# Side-chain swaps in a minibinder for a PadR family regulator

The target is a PadR family transcriptional regulator from Microbacteriaceae.

Target sequence: MTTSVGAQLRKGVVEYCVLGLLQQGPMYGWLISERLVSLGLIGSIGTLYPLMTRLRERELIAAHADDSDSARPRKYYALTSQGLAELEQFRSQWAPFASAVEEVTQSRTSTSTTDIIGSRDPREAGDQ

Starting binder: SFANESPEERAERYERYLERLRKKAEEAGSEQAEKRLKFMERAIRKIREGGEEERREARRDFLQALLDLFFEIGMPEDEVAEISEEAFND

Structure prediction before any mutation:
């Protein structure tokens, strides 16, 4: 599979995967990136930045400075109440969406037809 | 591609990333951004001068801090994409 197909398939989903990770607890940005890469949910860390930026702008996540080690400054991210609500909405819709996609993409094979789907041929259908 | 990049060449490349970000970090005026820049400078020194394991750790530290710095100083997405394509696809 080319990276363009895989990237497109995951693009609408990955933001909710970030929210799901953060429901487990606050995380440093690098850990979020490592987990998404290791799970094959993003192809590279470079795609994470615009996604995280949009989540912050929508107030679904919040960024905080980690002051625990002054020699190693880091930021961590946490899920907001709005982010949790968005994630729950995603969960409620995911299963029926995935089922519909599978139904139309994997449940039927056709090896031959010359008819346009949805067309009506007056000679065959008797309908005008 | 940077597959055959020497430690010195990598350090020089990472220094160029920091130079592009330093002006924006100054404009942001963030104490956290200043701390991050200094940490990243130390990481570059380790990349240039360290042993193999220390260099790998320093690269990881630099890239982690680079990601945090983008958020700290509010980098435009097109500039982030440009730098990220080189930095994170080593």
């Amino acid at each position: 599979m080319t990276t363009s197909v895989g990237a497109q398939l995951r693009k609408g989903v990955v933001e909710y995967c970030v929210l799901g990770l953060l429901q487990q607890g606050p995380m440093y940005g690098w850990l979020i990136s490592e987990r998404l890469v290791s799970l094959g949910l993003i192809g590279s860390i470079g795609t994470l930045y615009p996604l995280m930026t949009r989540l912050r702008e929508r107030e679904l996540i919040a960024a905080h400075a980690d002051d625990s080690d002054s020699a190693r400054p880091r930021k961590y991210y946490a899920l907001t109440s709005q982010g949790l609500a968005e994630l729950e909405q995603f969960r409620s819709q995911w299963a029926p969406f995935a089922s519909a996609v599978e139904e139309v993409t994997q449940s039927r094979t056709s090896t031959s037809t010359t008819d346009i789907i949805g067309s009506r041929d007056p000679r065959e259908a008797g309908d005008q | 591609s940077f597959a055959n990049e020497s430690p010195e060449e990598r350090a020089e490349r990472y220094e160029r990333y920091l130079e592009r970000l330093r002006k924006k970090a100054e404009e942001a005026g963030s104490e956290q951004a200043e701390k991050r820049l200094k940490f990243m400078e130390r990481a570059i020194r380790k990349i240039r001068e360290g042993g193999e394991e220390e260099r790998r750790e320093a690269r990881r530290d630099f890239l982690q801090a680079l990601l945090d710095l983008f958020f700290e100083i509010g980098m435009p997405e097109d500039e982030v994409a440009e730098i990220s394509e080189e930095a994170f696809n080593d």

All structures and outcomes here are computed predictions that only experiments could confirm.

## Q64M and L67V

What happens when the binder's third helix takes Q64M and L67V? The design ranks worse than the start. Binder Q64 rests against target W30, while L67 grazes target G29, W30, I45 and L48. Losing an amide or shortening the leucine could matter, but the variant has no reliable placement to inspect.

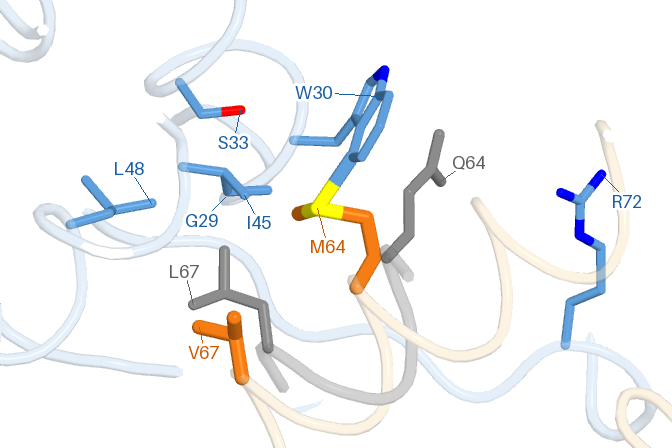
Q64M and L67V near target G29, W30 and I45, with old side chains gray, new ones orange and target residues blue. These views use one predicted model apiece and draw its polar contacts as dashes; only those that persist from model to model count as bonds in the text.

## F71Q

Can glutamine stand in for the binder's F71? F71Q ranks worse. The ring lies against target Y49, M52, T53, R56, K75 and Y77, and without it the binder finds no convincing position. A flexible amide probably covers this broad patch poorly.

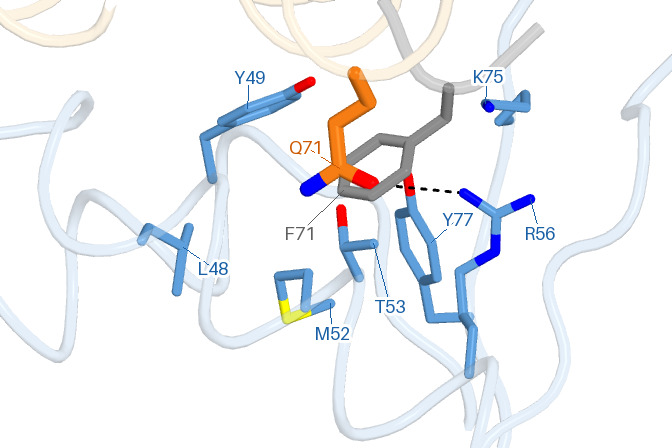
F71Q among target Y49, M52, T53 and R56.

## L63A and F70L

How do the smaller side chains of L63A and F70L fare? Together they rank worse. Both swaps trim third-helix contacts with aromatic rings, L63 with target W30 and F70 with target Y49. Docking becomes uncertain, and either could be responsible.

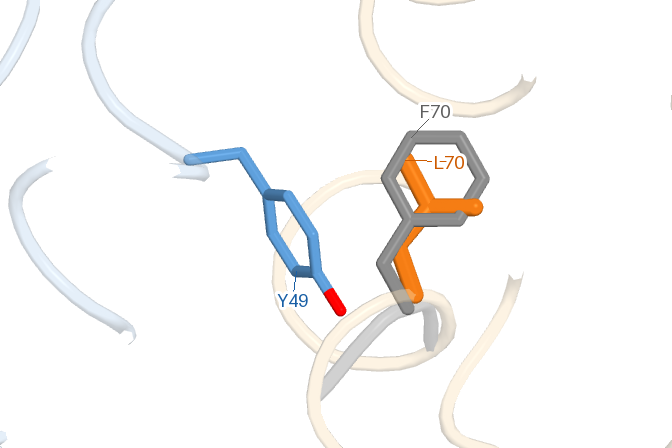
F70L beside target Y49.

## Q32Y and D61E

What about Q32Y in the second helix, with D61E in the third? The ranking worsens. Binder Q32 touches target A65, and D61 forms a salt bridge with target R72. Glutamate keeps the charge but lengthens the reach, and tyrosine adds bulk. The model is too uncertain to show whether either fits.

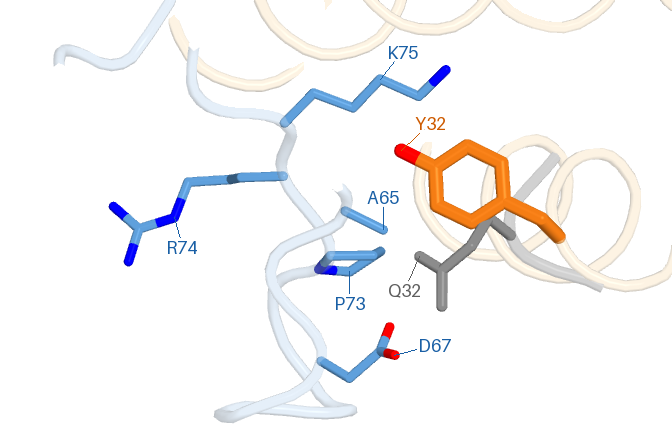
Q32Y near target A65, D67 and P73.

## L67I and E77Y

Where do L67I and E77Y leave the binder? It ranks worse, with no dependable pose. Isoleucine branches nearer the backbone than leucine, which helices generally tolerate less well. In the fourth helix, tyrosine puts a ring where E77 meets target P50. Their effects cannot be separated.

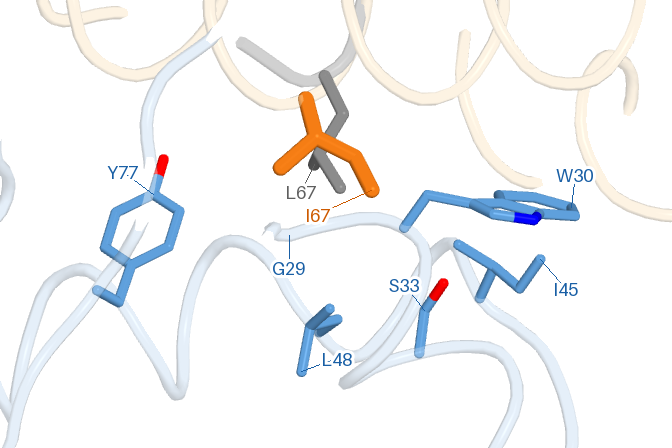
L67I near target G29, W30, I45 and L48.

## R42L and F70D

What follows from R42L with F70D? This pair ranks worse. Binder R42 hydrogen-bonds to the backbone of target A71, which a leucine side chain cannot do. Aspartate replaces F70's ring against target Y49 with a small charged group. Either loss might explain why the binder's position becomes unclear.

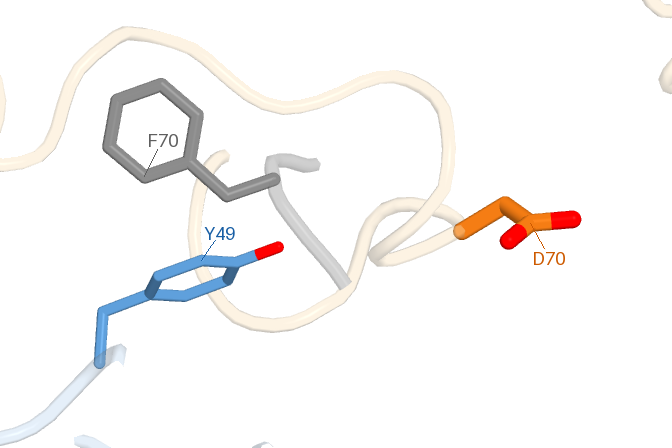
F70D beside target Y49, with the variant laid onto the earlier pose.

## F71N and E77K

How does F71N do alongside E77K? It ranks worse, and the docking is unresolved. Lysine reverses the charge beside target P50, while asparagine removes the ring from the patch around target M52. The earlier F71Q step makes ring loss a plausible contributor.

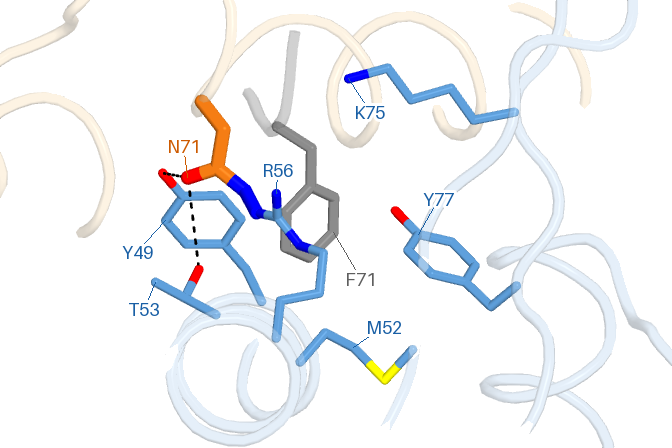
F71N facing target Y49, M52, T53 and R56.

## F71E and V80F

And if the swaps are F71E and V80F? The design ranks about level with the start, which remains the running best. Binder E71 still touches target Y49 and R56 and forms salt bridges with target R56 and K75, so charge pairing may offset the missing ring. Binder V80 contacts target Y49, whereas F80 finds no lasting partner.

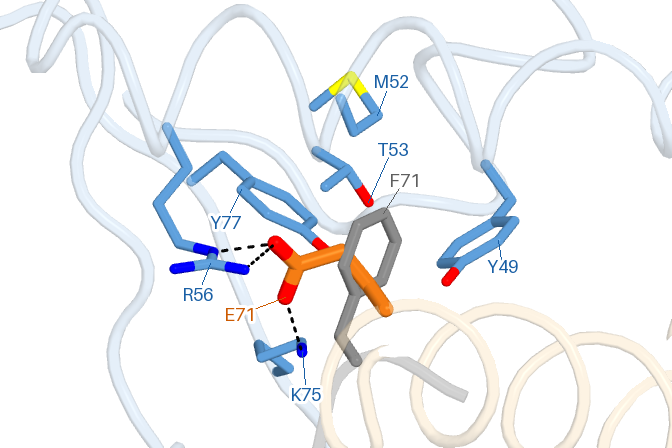
F71E with target Y49, R56 and K75.

## D68N and V80F

What if V80F comes with D68N instead? The result ranks far worse, without a trustworthy placement. Binder D68 lies against target K75 and hydrogen-bonds to its backbone, and neutral asparagine may serve less well there. V80F's tolerance in the previous step points toward D68N, though neither is tested alone.

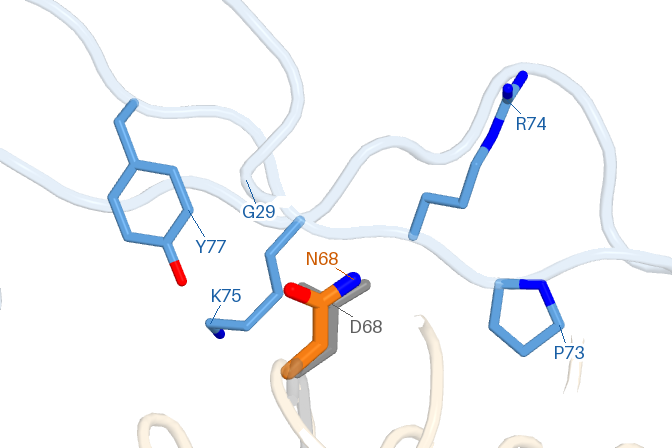
D68N near target R74 and K75, with the variant superimposed on the earlier pose.

## Q64L and V80Q

How does trading polarity through Q64L and V80Q turn out? It ranks far worse. The binder loses an amide beside target W30 and gains one where valine meets target Y49. Either surface may now be mismatched, but the predicted complex is too doubtful to say.

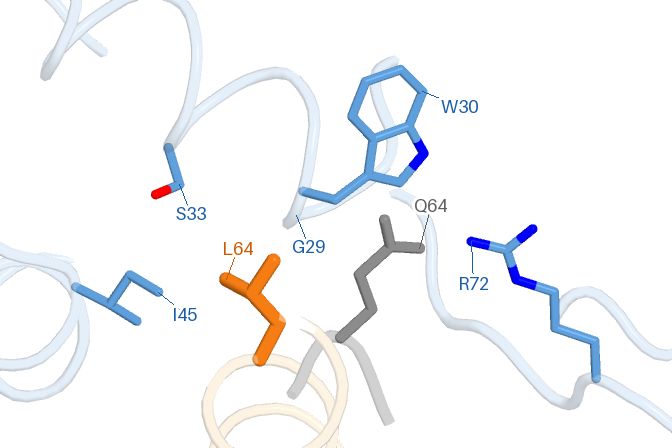
Q64L near target G29, W30 and S33.

## G74L

Does G74L, in a binder loop, make a difference? The ranking hardly moves, and the swap is dropped. Leucine, like glycine, only brushes target Y49, so its bulk seems to buy little. Elsewhere, binder F71 loses contact with target R56.

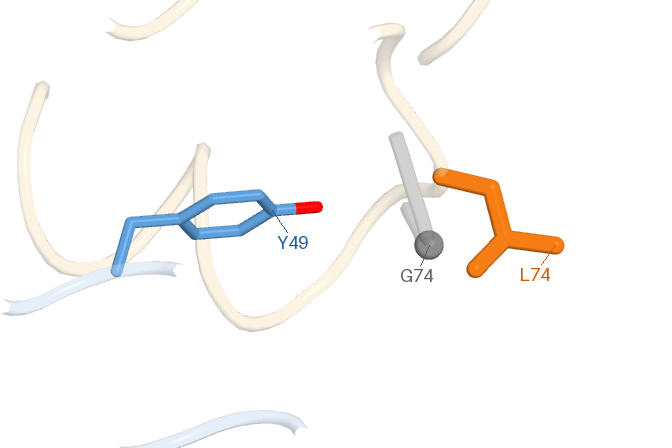
G74L beside target Y49.

## F70I and F88L

Can aliphatic side chains replace rings, as in F70I and F88L? The variant ranks worse and cannot be placed with confidence. Binder F70 leans on target Y49, and F88 on target W30 and I45. Both replacements remain hydrophobic, suggesting that size or shape matters at one or both sites.

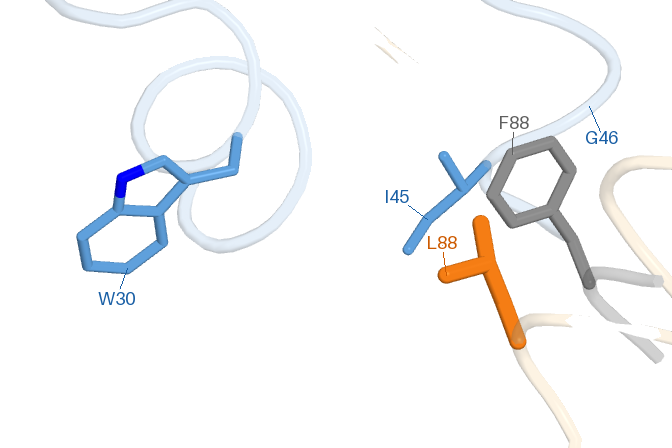
F88L near target W30, I45 and G46.

## L63W and E77A

What comes of L63W with E77A? The pair ranks better and becomes the running best. Binder W63 keeps leucine's contact with target W30, while A77 gives up target P50 and just skims Y49.

Nearby, binder Q64 gains a hydrogen bond to the backbone of target W30 and a contact with target R74, and binder L67 settles against target G29. The third helix may be seated more closely, though neither swap can claim that alone.

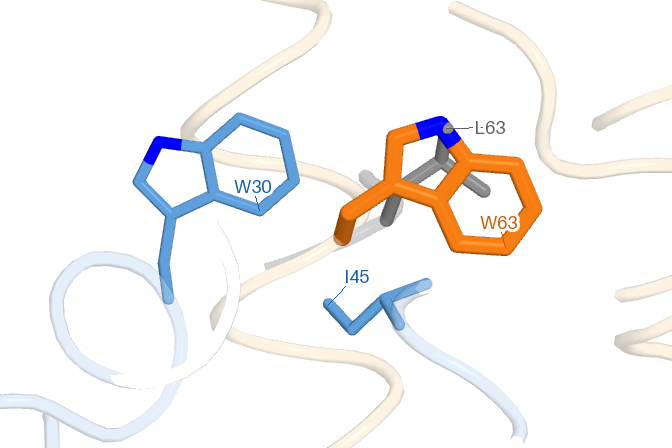
L63W beside target W30 and I45.

## E86D and N89I

Do E86D and N89I, near the end of the fourth helix, matter? They rank better and join the running best. Neither position touches the target consistently, before or after, so direct contacts do not explain it.

Elsewhere, binder R60 gains a salt bridge with target E34, and binder M75 packs against target Y49. Binder W63 moves from target W30 to I45, and F71 leaves target Y77.

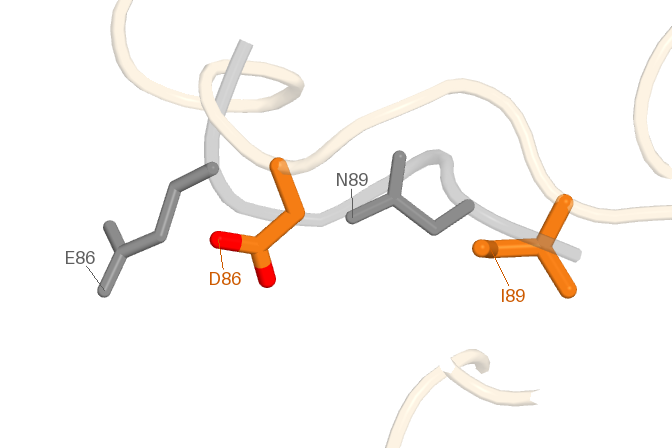
N89I and E86D, with no target residue close enough to draw.

## W63D

What does a small acid do in place of tryptophan? W63D ranks better and is kept. Aspartate retains the contact with target I45, while binder L67 reaches target Y77 and V80 reaches target G46.

Binder R36 also escapes the like charge of target K75, although F39 loses target P73 and R42 its bond to target A71. The benefit may come from this resettling. Smallness alone is a doubtful explanation, since the earlier pair containing L63A ranks worse.

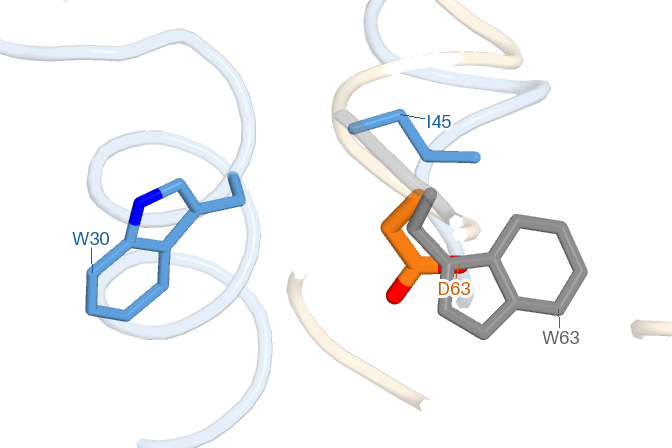
W63D next to target W30 and I45.

## D61L and A87L

How does the binder respond to D61L and A87L? It ranks far worse than the running best. Binder L61 still touches target R72 but cannot form the salt bridge, and position 87 has no steady contact either way.

The pose shifts: binder R60 loses target W30 and E34, and D63 loses target I45, although R42 regains target A71 and F71 regains target Y77. The broken charge pair is the likelier cause, but A87L may contribute.

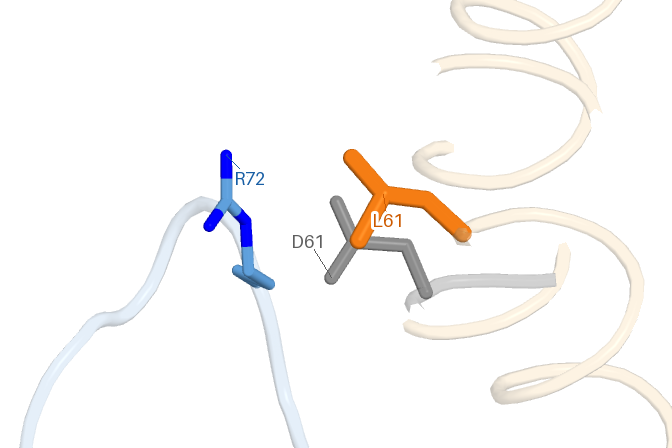
D61L beside target R72.

## The design with L63D, E77A, E86D and N89I

The overall best carries these four swaps, ranks far better than the start and has a confidently predicted interface.

Final sequence: SFANESPEERAERYERYLERLRKKAEEAGSEQAEKRLKFMERAIRKIREGGEEERREARRDFDQALLDLFFEIGMPADEVAEISEDAFID

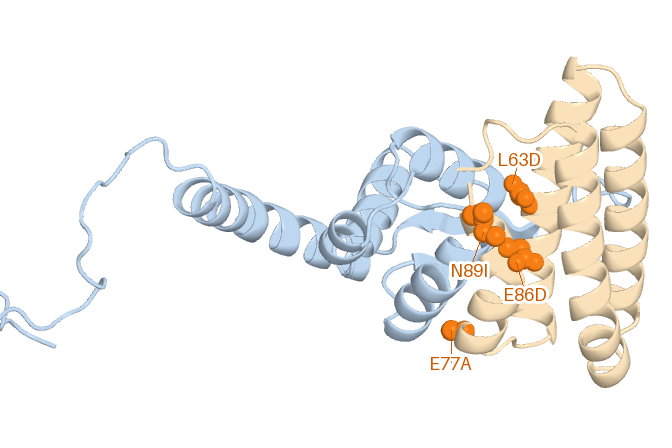
The final complex, with the target pale blue, the binder pale orange and side chains that differ from the start as orange spheres.

The predictions favor an interface carried by the binder's third helix. Aromatic F70 and F71 meet target Y49, supported by binder M75 and V80, with F71 extending over target M52, T53 and R56. The binder's hydrophobic L66 and L67 cover target I45.

They also favor matched polar groups: a positive binder R60 for target E34, a negative D61 for target R72, and Q64's amide and D68's carboxylate for the target backbone. At binder position 63, aspartate outranks tryptophan. E77A, E86D and N89I are supported only in combination.

The predictions argue against a neutral amide at binder position 71, although glutamate there holds level alongside V80F. Paired swaps also caution, less specifically, against removing the binder's charges at 61 and 68, making 64 hydrophobic, putting valine or isoleucine at 67, or giving up the ring at 70.